Side-chain swaps in a minibinder for Corynebacterium acyl carrier protein

Target, acyl carrier protein from Corynebacterium: MSQLGEQLARALGAQPAASEEPEDTSDTRTQITRLIARVKDMDREAVDVDADFREDLGFSRLELLELALRVEQATGLQVGDEDAFTFSTAAEVIAAVDKQNRAQ

Starting binder, 81 residues: DEELEEEFEEFEEIMKNNKSPSTQMWKPGMIYIISRARKKIKRRRKRGKDDDDVEEEEEEIEEEIINFYERAEEYARRRRQ

The two are predicted to dock like this:
């Protein structure tokens, strides 16, 4: 039984599902660029929201998958599924989150 | 990578043995797997600056994780129905 399997059992059954602090006081652009910066390990102010994730920012497929999951966890917006990441730029994600928030 | 495959098999067993699965509880676990795998890749790059085999192995690990995500999402989708 690997240590990872034990960590996952705790994540699924014990406590860690909500360990992330909510960041709802920030505007959507700040929230999304913060997640992008975390995944790419870059300065948040260096994130160009109009840049293409793959071609301009150099996101790998794995990095995009992590970003999609983190965005969904933080905002509830599903930005991709098993087939494809839905958005090409951070600006598109931000606009979708803003649209979702207005509908609530 | 044998270590990652063992981790994927354990994750699937945990998903199967969870008798009260919420519809979205598997995704935080997947974020954890991805984050841990990416940290391993970063550590290997720092240690193996002159090793081209490390870069190739990293790409293979990324493909394995993406394939595993697709299997896990399909499994979770079936359980939600």
């Amino acid at each position: 039984m690997s240590q990872l399997g034990e960590q996952l059992a705790r994540a699924l059954g014990a406590q860690p599902a909500a360990s992330e602090e909510p960041e709802d006081t920030s505007d959507t652009r700040t929230q999304i660029t913060r997640l992008i910066a975390r995944v790419k390990d870059m300065d948040r102010e260096a994130v160009d929201v109009d840049a293409d994730f793959r071609e301009d920012l150099g996101f790998s497929r794995l990095e995009l998958l992590e970003l999609a999951l983190r965005v969904e966890q933080a905002t509830g917006l599903q930005v991709g599924d098993e087939d494809a990441f839905t958005f090409s730029t951070a600006a598109e994600v931000i606009a979708a989150v803003d649209k979702q928030n207005r509908a609530q | 990578d044998e270590e990652l495959e063992e981790e994927f098999e354990e994750f699937e067993e945990i998903m199967k043995n969870n008798k009260s699965p919420s519809t979205q509880m598997w995704k935080p676990g997947m974020i954890y797997i991805i984050s841990r795998a990416r940290k391993k890749i970063k550590r290997r790059r720092k240690r193996g600056k002159d090793d081209d085999d490390v870069e190739e192995e990293e790409e293979e690990i990324e493909e394995e994780i993406i394939n595993f995500y697709e299997r896990a999402e399909e499994y979770a989708r079936r359980r939600r129905q």

The site centers on a target helix where L62, L65 and L69 form a hydrophobic strip, bordered by acidic E63, E66 and E72 and basic R61 and R70. The binder meets it with its second and third helices, while its first helix touches the target's N-terminal segment. All structures and binding changes here are computed predictions, not measurements.

Step 1 puts A in place of binder I14, M30 and E62, which rest against target L8, L69 and L62, respectively. Predicted binding is reduced, and the starting sequence remains the working design. No reliable bound arrangement emerges. Shorter side chains probably cover the leucines less well, though no single swap can be blamed.

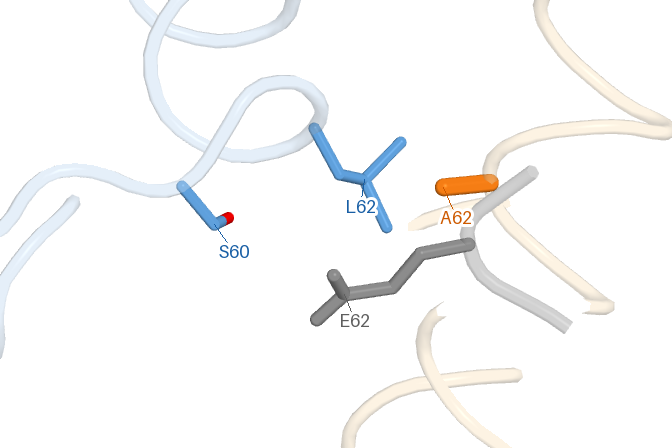
E to A at position 62, overlaid on the earlier pose near target S60 and L62, with the old side chain gray, the new one orange and target residues blue. Throughout, dashed lines are the polar contacts of just the one model drawn; only those that persist from model to model count as bonds in the text.

Step 2 swaps W to L at position 26 and R to F at position 38. W26 has no steady contact, while R38 forms salt bridges with target E63 and E66, hydrogen-bonds to the V39 backbone and touches V39 and L62. The pair is predicted to destabilize the complex and is dropped. The binder's placement becomes uncertain, plausibly because phenylalanine cannot replace arginine's polar bonds, although losing W26 may also matter.

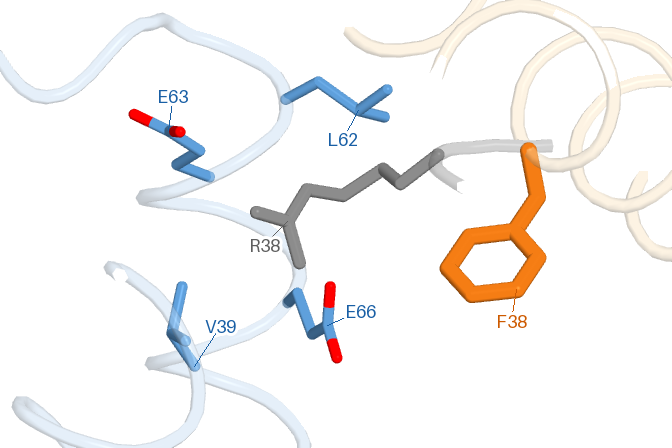
R to F at position 38, overlaid on the earlier pose, with target V39, L62, E63 and E66.

Step 3 swaps E to Y at position 70 and E to R at position 73, where the glutamates graze target E82 and D81. Predicted binding is essentially unchanged, so the working design stays as it is. Y70 skims target D81, and R73 hydrogen-bonds to the target V79 backbone and touches G80. Binder R38 loses its packing against target V39, perhaps offsetting these gains.

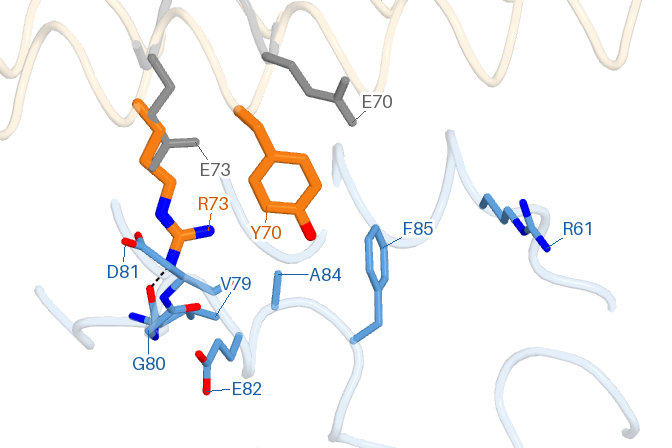
E to Y at position 70 and E to R at position 73, beside target V79 through E82.

Step 4 swaps S to R at position 35, whose serine hydrogen-bonds to target E66 and R70. This is expected to enhance affinity and enters the working design. R35 lies against target E66 and forms a salt bridge with it, apparently outweighing repulsion from nearby target R70.

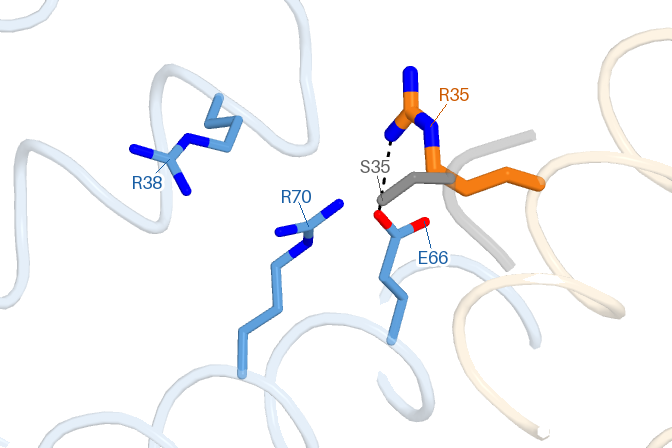
S to R at position 35, with the target's R38, E66 and R70.

Step 5 swaps K to R at position 27. The lysine touches target L69 and E72, forming a salt bridge with the latter. Predicted binding is improved, and the swap is kept. R27 preserves these contacts and reaches target Q73, while binder W26 settles against target L69. The broader guanidinium group likely adds contact without sacrificing charge.

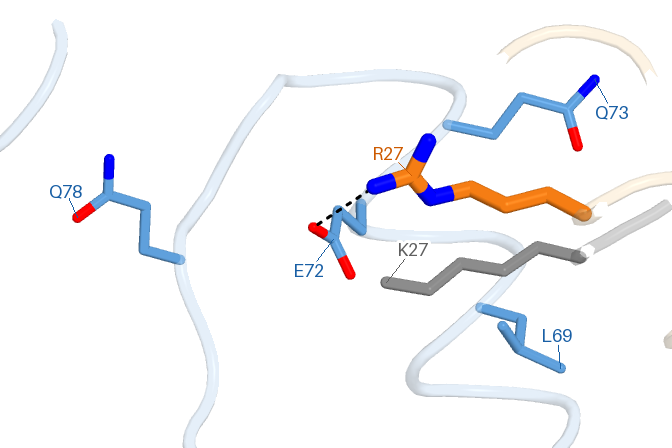
K to R at position 27, with target L69, E72 and Q73.

Step 6 swaps I to V at position 34 and Y to F at position 69. I34 sits against target L62, L65 and E66, and Y69 against target L65 and L69. Together the swaps are predicted to destabilize the complex greatly and are discarded. There is no dependable structure to inspect. The missing methyl group, the missing hydroxyl or both could be responsible.

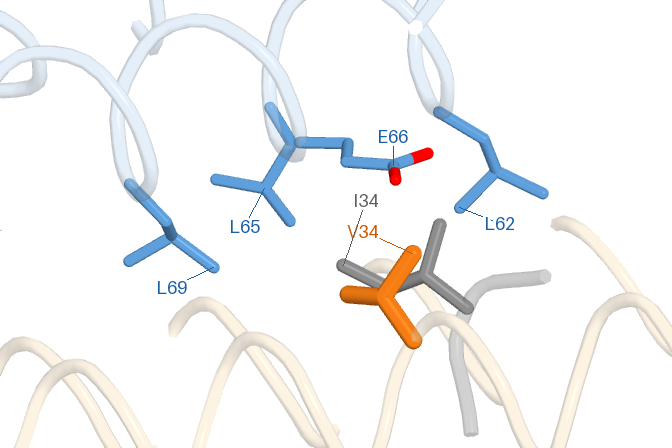
I to V at position 34, with target L62, L65, E66 and L69.

Step 7 swaps F to W at position 11, I to K at position 41 and E to M at position 62. F11 contacts target L8, and E62 contacts target L62, which I41 only brushes. Predicted binding is sharply reduced, so none is kept. The binder cannot be placed reliably. A new charge near the leucine strip may be unfavorable, but the effects cannot be separated.

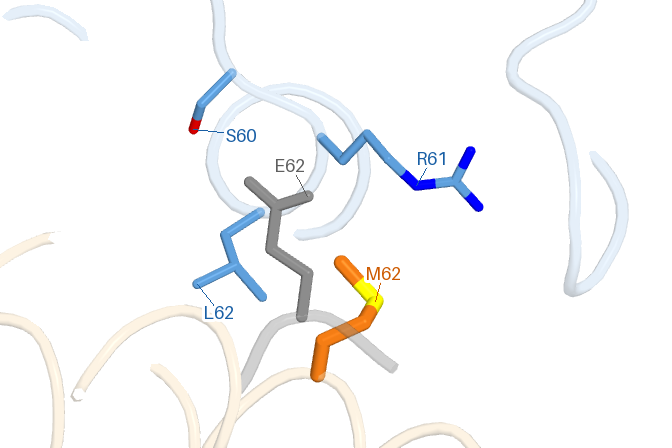
E to M at position 62, with target S60, R61 and L62.

Step 8 again swaps E to Y at position 70 and E to R at position 73, now with R27 and R35 in the binder. Neither glutamate has a steady contact. The pair is predicted to stabilize the complex and is carried forward. Y70 leans on target E82 and hydrogen-bonds to the E82 and D83 backbones, while R73 forms a salt bridge with target D81. Binder E7 and Y32 also gain contacts with target L4 and Q7. Removing negative charge beside this acidic loop probably helps, though step 3 suggests the benefit depends on the rest of the interface.

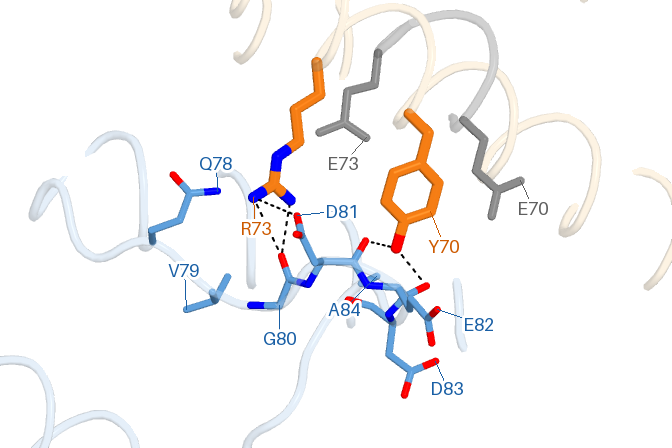
E to Y at position 70 and E to R at position 73, beside target Q78 through A84.

Step 9 swaps E to Q at position 10 and I to T at position 33. E10 grazes target S2 and G5, and I33 now has no consistent partner. The changes are expected to reduce affinity and are set aside. Q10 touches target G5 and hydrogen-bonds to its backbone, and T33 brushes target L8. These contacts do not explain the loss.

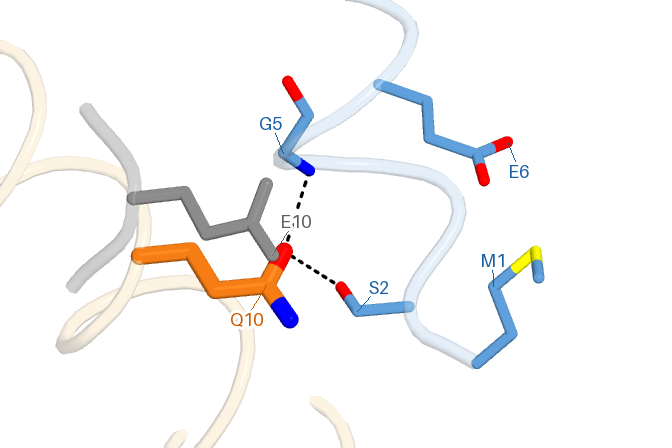
E to Q at position 10, with target M1, S2, G5 and E6.

Step 10 swaps L to F at position 4, which lacks steady contacts, and I to V at position 34, against target L62, L65 and E66. Predicted binding stays about level, and neither is adopted. F4 finds no partner and V34 keeps the same ones, although binder I31 and Y32 lose contact with target E66 and L8, respectively. Valine seems tolerated, which casts suspicion on the Y69 swap in step 6.

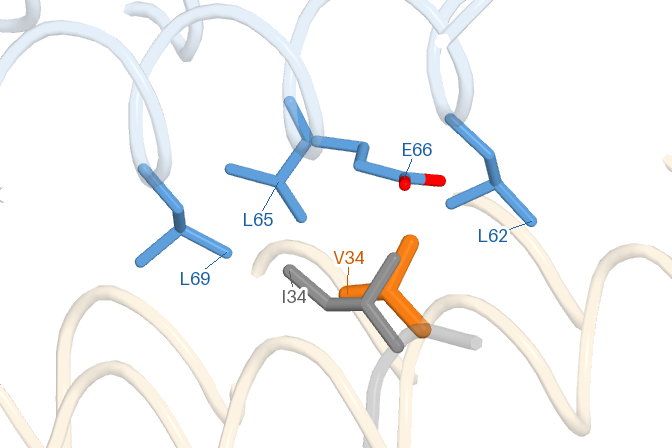
I to V at position 34, among target L62, L65, E66 and L69.

Step 11 swaps D to S at position 1, a loop residue without lasting target contact. Predicted binding is about the same, and D1 stays. Serine makes no steady contact either, which likely explains the result.

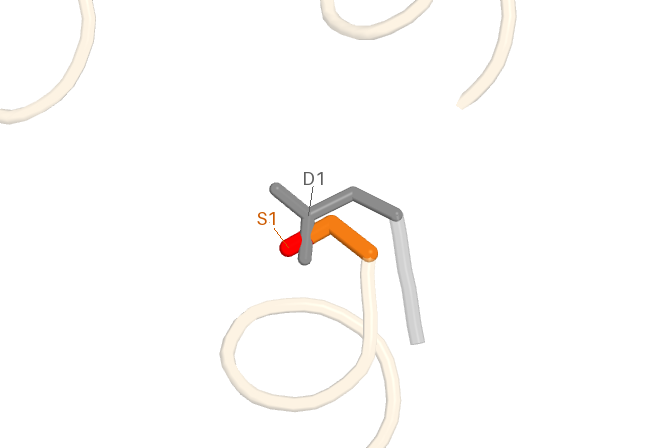
D to S at position 1, with no target residue close enough to draw.

Step 12 swaps R to Y at position 27 and R to D at position 35. These arginines form salt bridges with target E72 and E66, respectively. A large reduction in affinity is expected, so both arginines remain. Y27 keeps its predecessor's packing but trades the salt bridge for a hydrogen bond. D35 pairs with target R70 while placing negative charge beside E66, and binder E7 and Y32 lose their step 8 gains. This face appears to prefer positive partners, though neither swap is isolated.

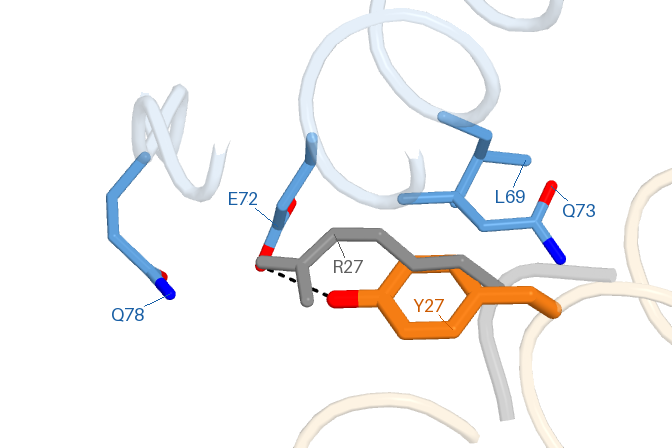
R to Y at position 27, with target L69, E72 and Q73.

Step 13 swaps I to K at position 31, R to L at position 35 and E to R at position 62. I31 touches target E66, L69 and R70, R35 pairs with target E66, and E62 meets target L62. The set is predicted to destabilize the complex severely and is dropped. No trustworthy pose results. Possible causes include the lost salt bridge and a lysine placed beside target L69 and R70.

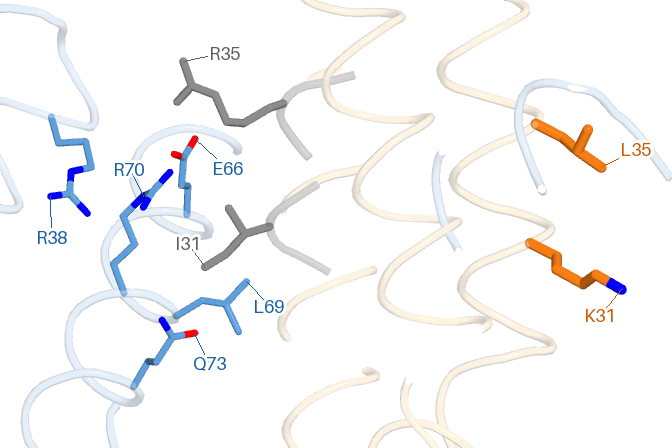
I to K at position 31 and R to L at position 35, overlaid on the earlier pose near target E66, L69 and R70.

Step 14 swaps E to D at position 10, which skims target S2 and G5, and R to W at position 36, which has no steady partner. Predicted binding is reduced, and the working design stands. D10 hydrogen-bonds to target S2, and W36 covers target L4 and Q7. Binder Y70 gains a bond to the target A84 backbone, while Y32 leaves target L8. As in step 9, added N-terminal contacts accompany a loss they do not explain.

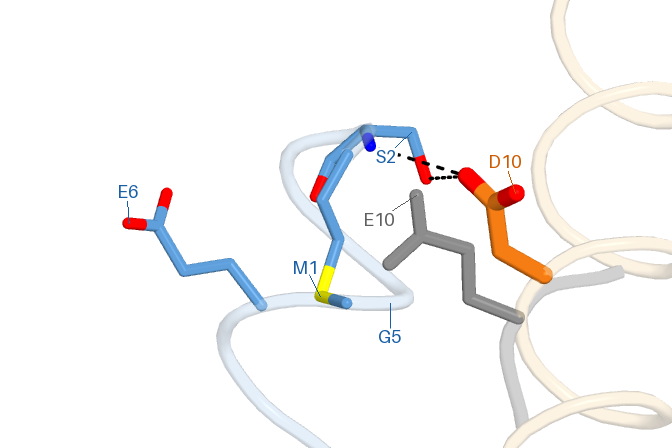
E to D at position 10, with target M1, S2, G5 and E6.

Step 15 swaps I to E at position 14, I to V at position 34 and E to Q at position 58. I14 touches target A9 and L12, I34 meets target L62, L65 and E66, and E58 has no regular contact. The combination is expected to enhance affinity and joins the working design. V34 retains its partners, E14 and Q58 have none, and binder P28 reaches target Q73. Binder E7, F11 and Y32 lose contacts with the target's N-terminal segment, suggesting that these are dispensable. Which swap helps is unresolved.

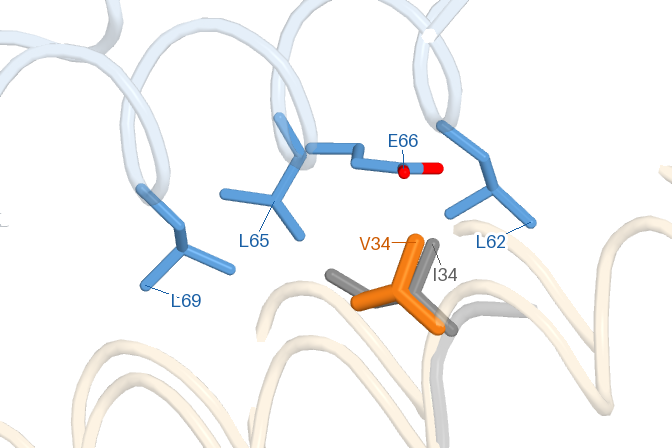
I to V at position 34, facing target L62, L65, E66 and L69.

Step 16 swaps I to V at position 65, against target L62, and F to L at position 68, which lacks a steady partner. Predicted binding is improved, and both are kept. V65 still meets target L62, L68 gains no contact, and binder P28 leaves target Q73. The contacts offer no explanation, though the binder's helices may fit together better.

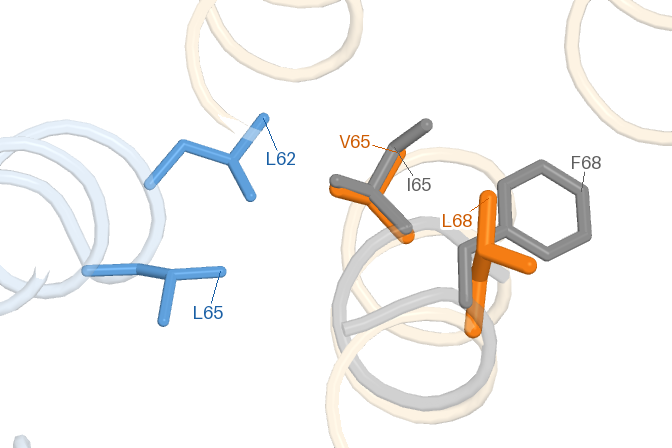
I to V at position 65 and F to L at position 68, with target L62 and L65.

Step 17 swaps S to T at position 22, a loop residue with no persistent target contact. Predicted binding is effectively unchanged, so S22 stays. Threonine also finds no steady partner, probably leaving its extra methyl group little to do.

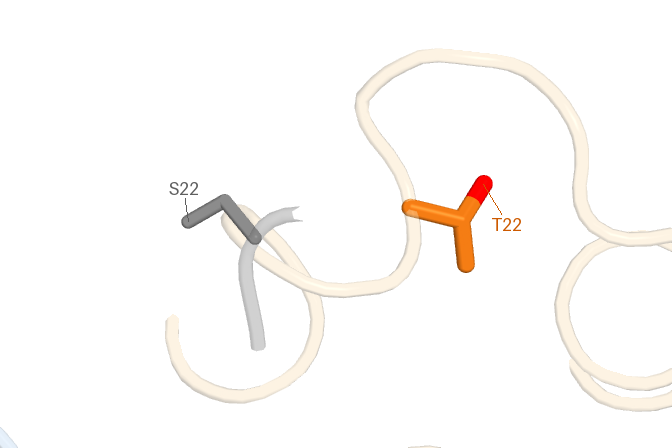
S to T at position 22, with the old binder overlaid on the new pose and no target residue near enough to draw.

The best design comes from step 16, and its predicted binding is greatly improved over the start. It carries the swaps of steps 4, 5, 8, 15 and 16, giving E14, R27, V34, R35, Q58, V65, L68, Y70 and R73.

Final binder: DEELEEEFEEFEEEMKNNKSPSTQMWRPGMIYIVRRARKKIKRRRKRGKDDDDVEEEQEEIEEEVINLYYRAREYARRRRQ

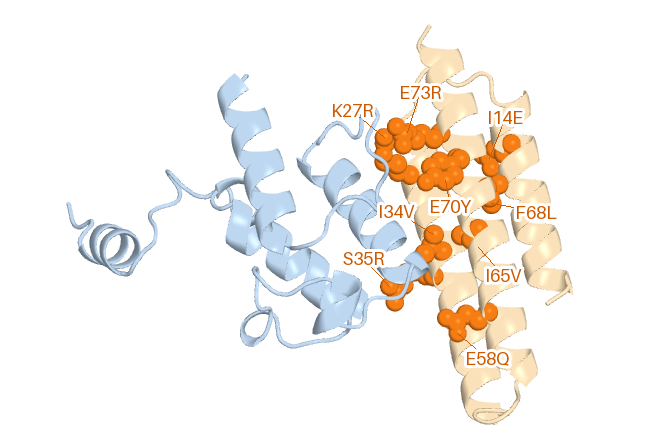
The final complex, with the target pale blue, the binder pale orange and side chains that differ from the start as orange spheres.

The predictions favor a nonpolar patch edged with positive charge. In the confidently modelled final interface, binder W26, M30 and I31 cover target L69, while binder V34, V65, Y69 and E62 cover the strip at target L62 and L65. Compact branched side chains suffice at positions 34 and 65, and binder I66 rests on target R61. Arginine is favored at position 27 for target E72, at 35 for E66, and at 38 for E63 and E66, with single swaps supporting the first two. With those present, binder Y70 and R73 are favored together at the acidic loop, where they end up touching target D83 and the G80 backbone.

The predictions argue against removing those arginines, placing an acid beside target E66, putting lysine along the leucine strip, trimming its cover to alanine or losing the binder Y69 hydroxyl, although each warning rests on combined swaps. Designs that mainly add contacts with the target's N-terminal segment show no predicted benefit.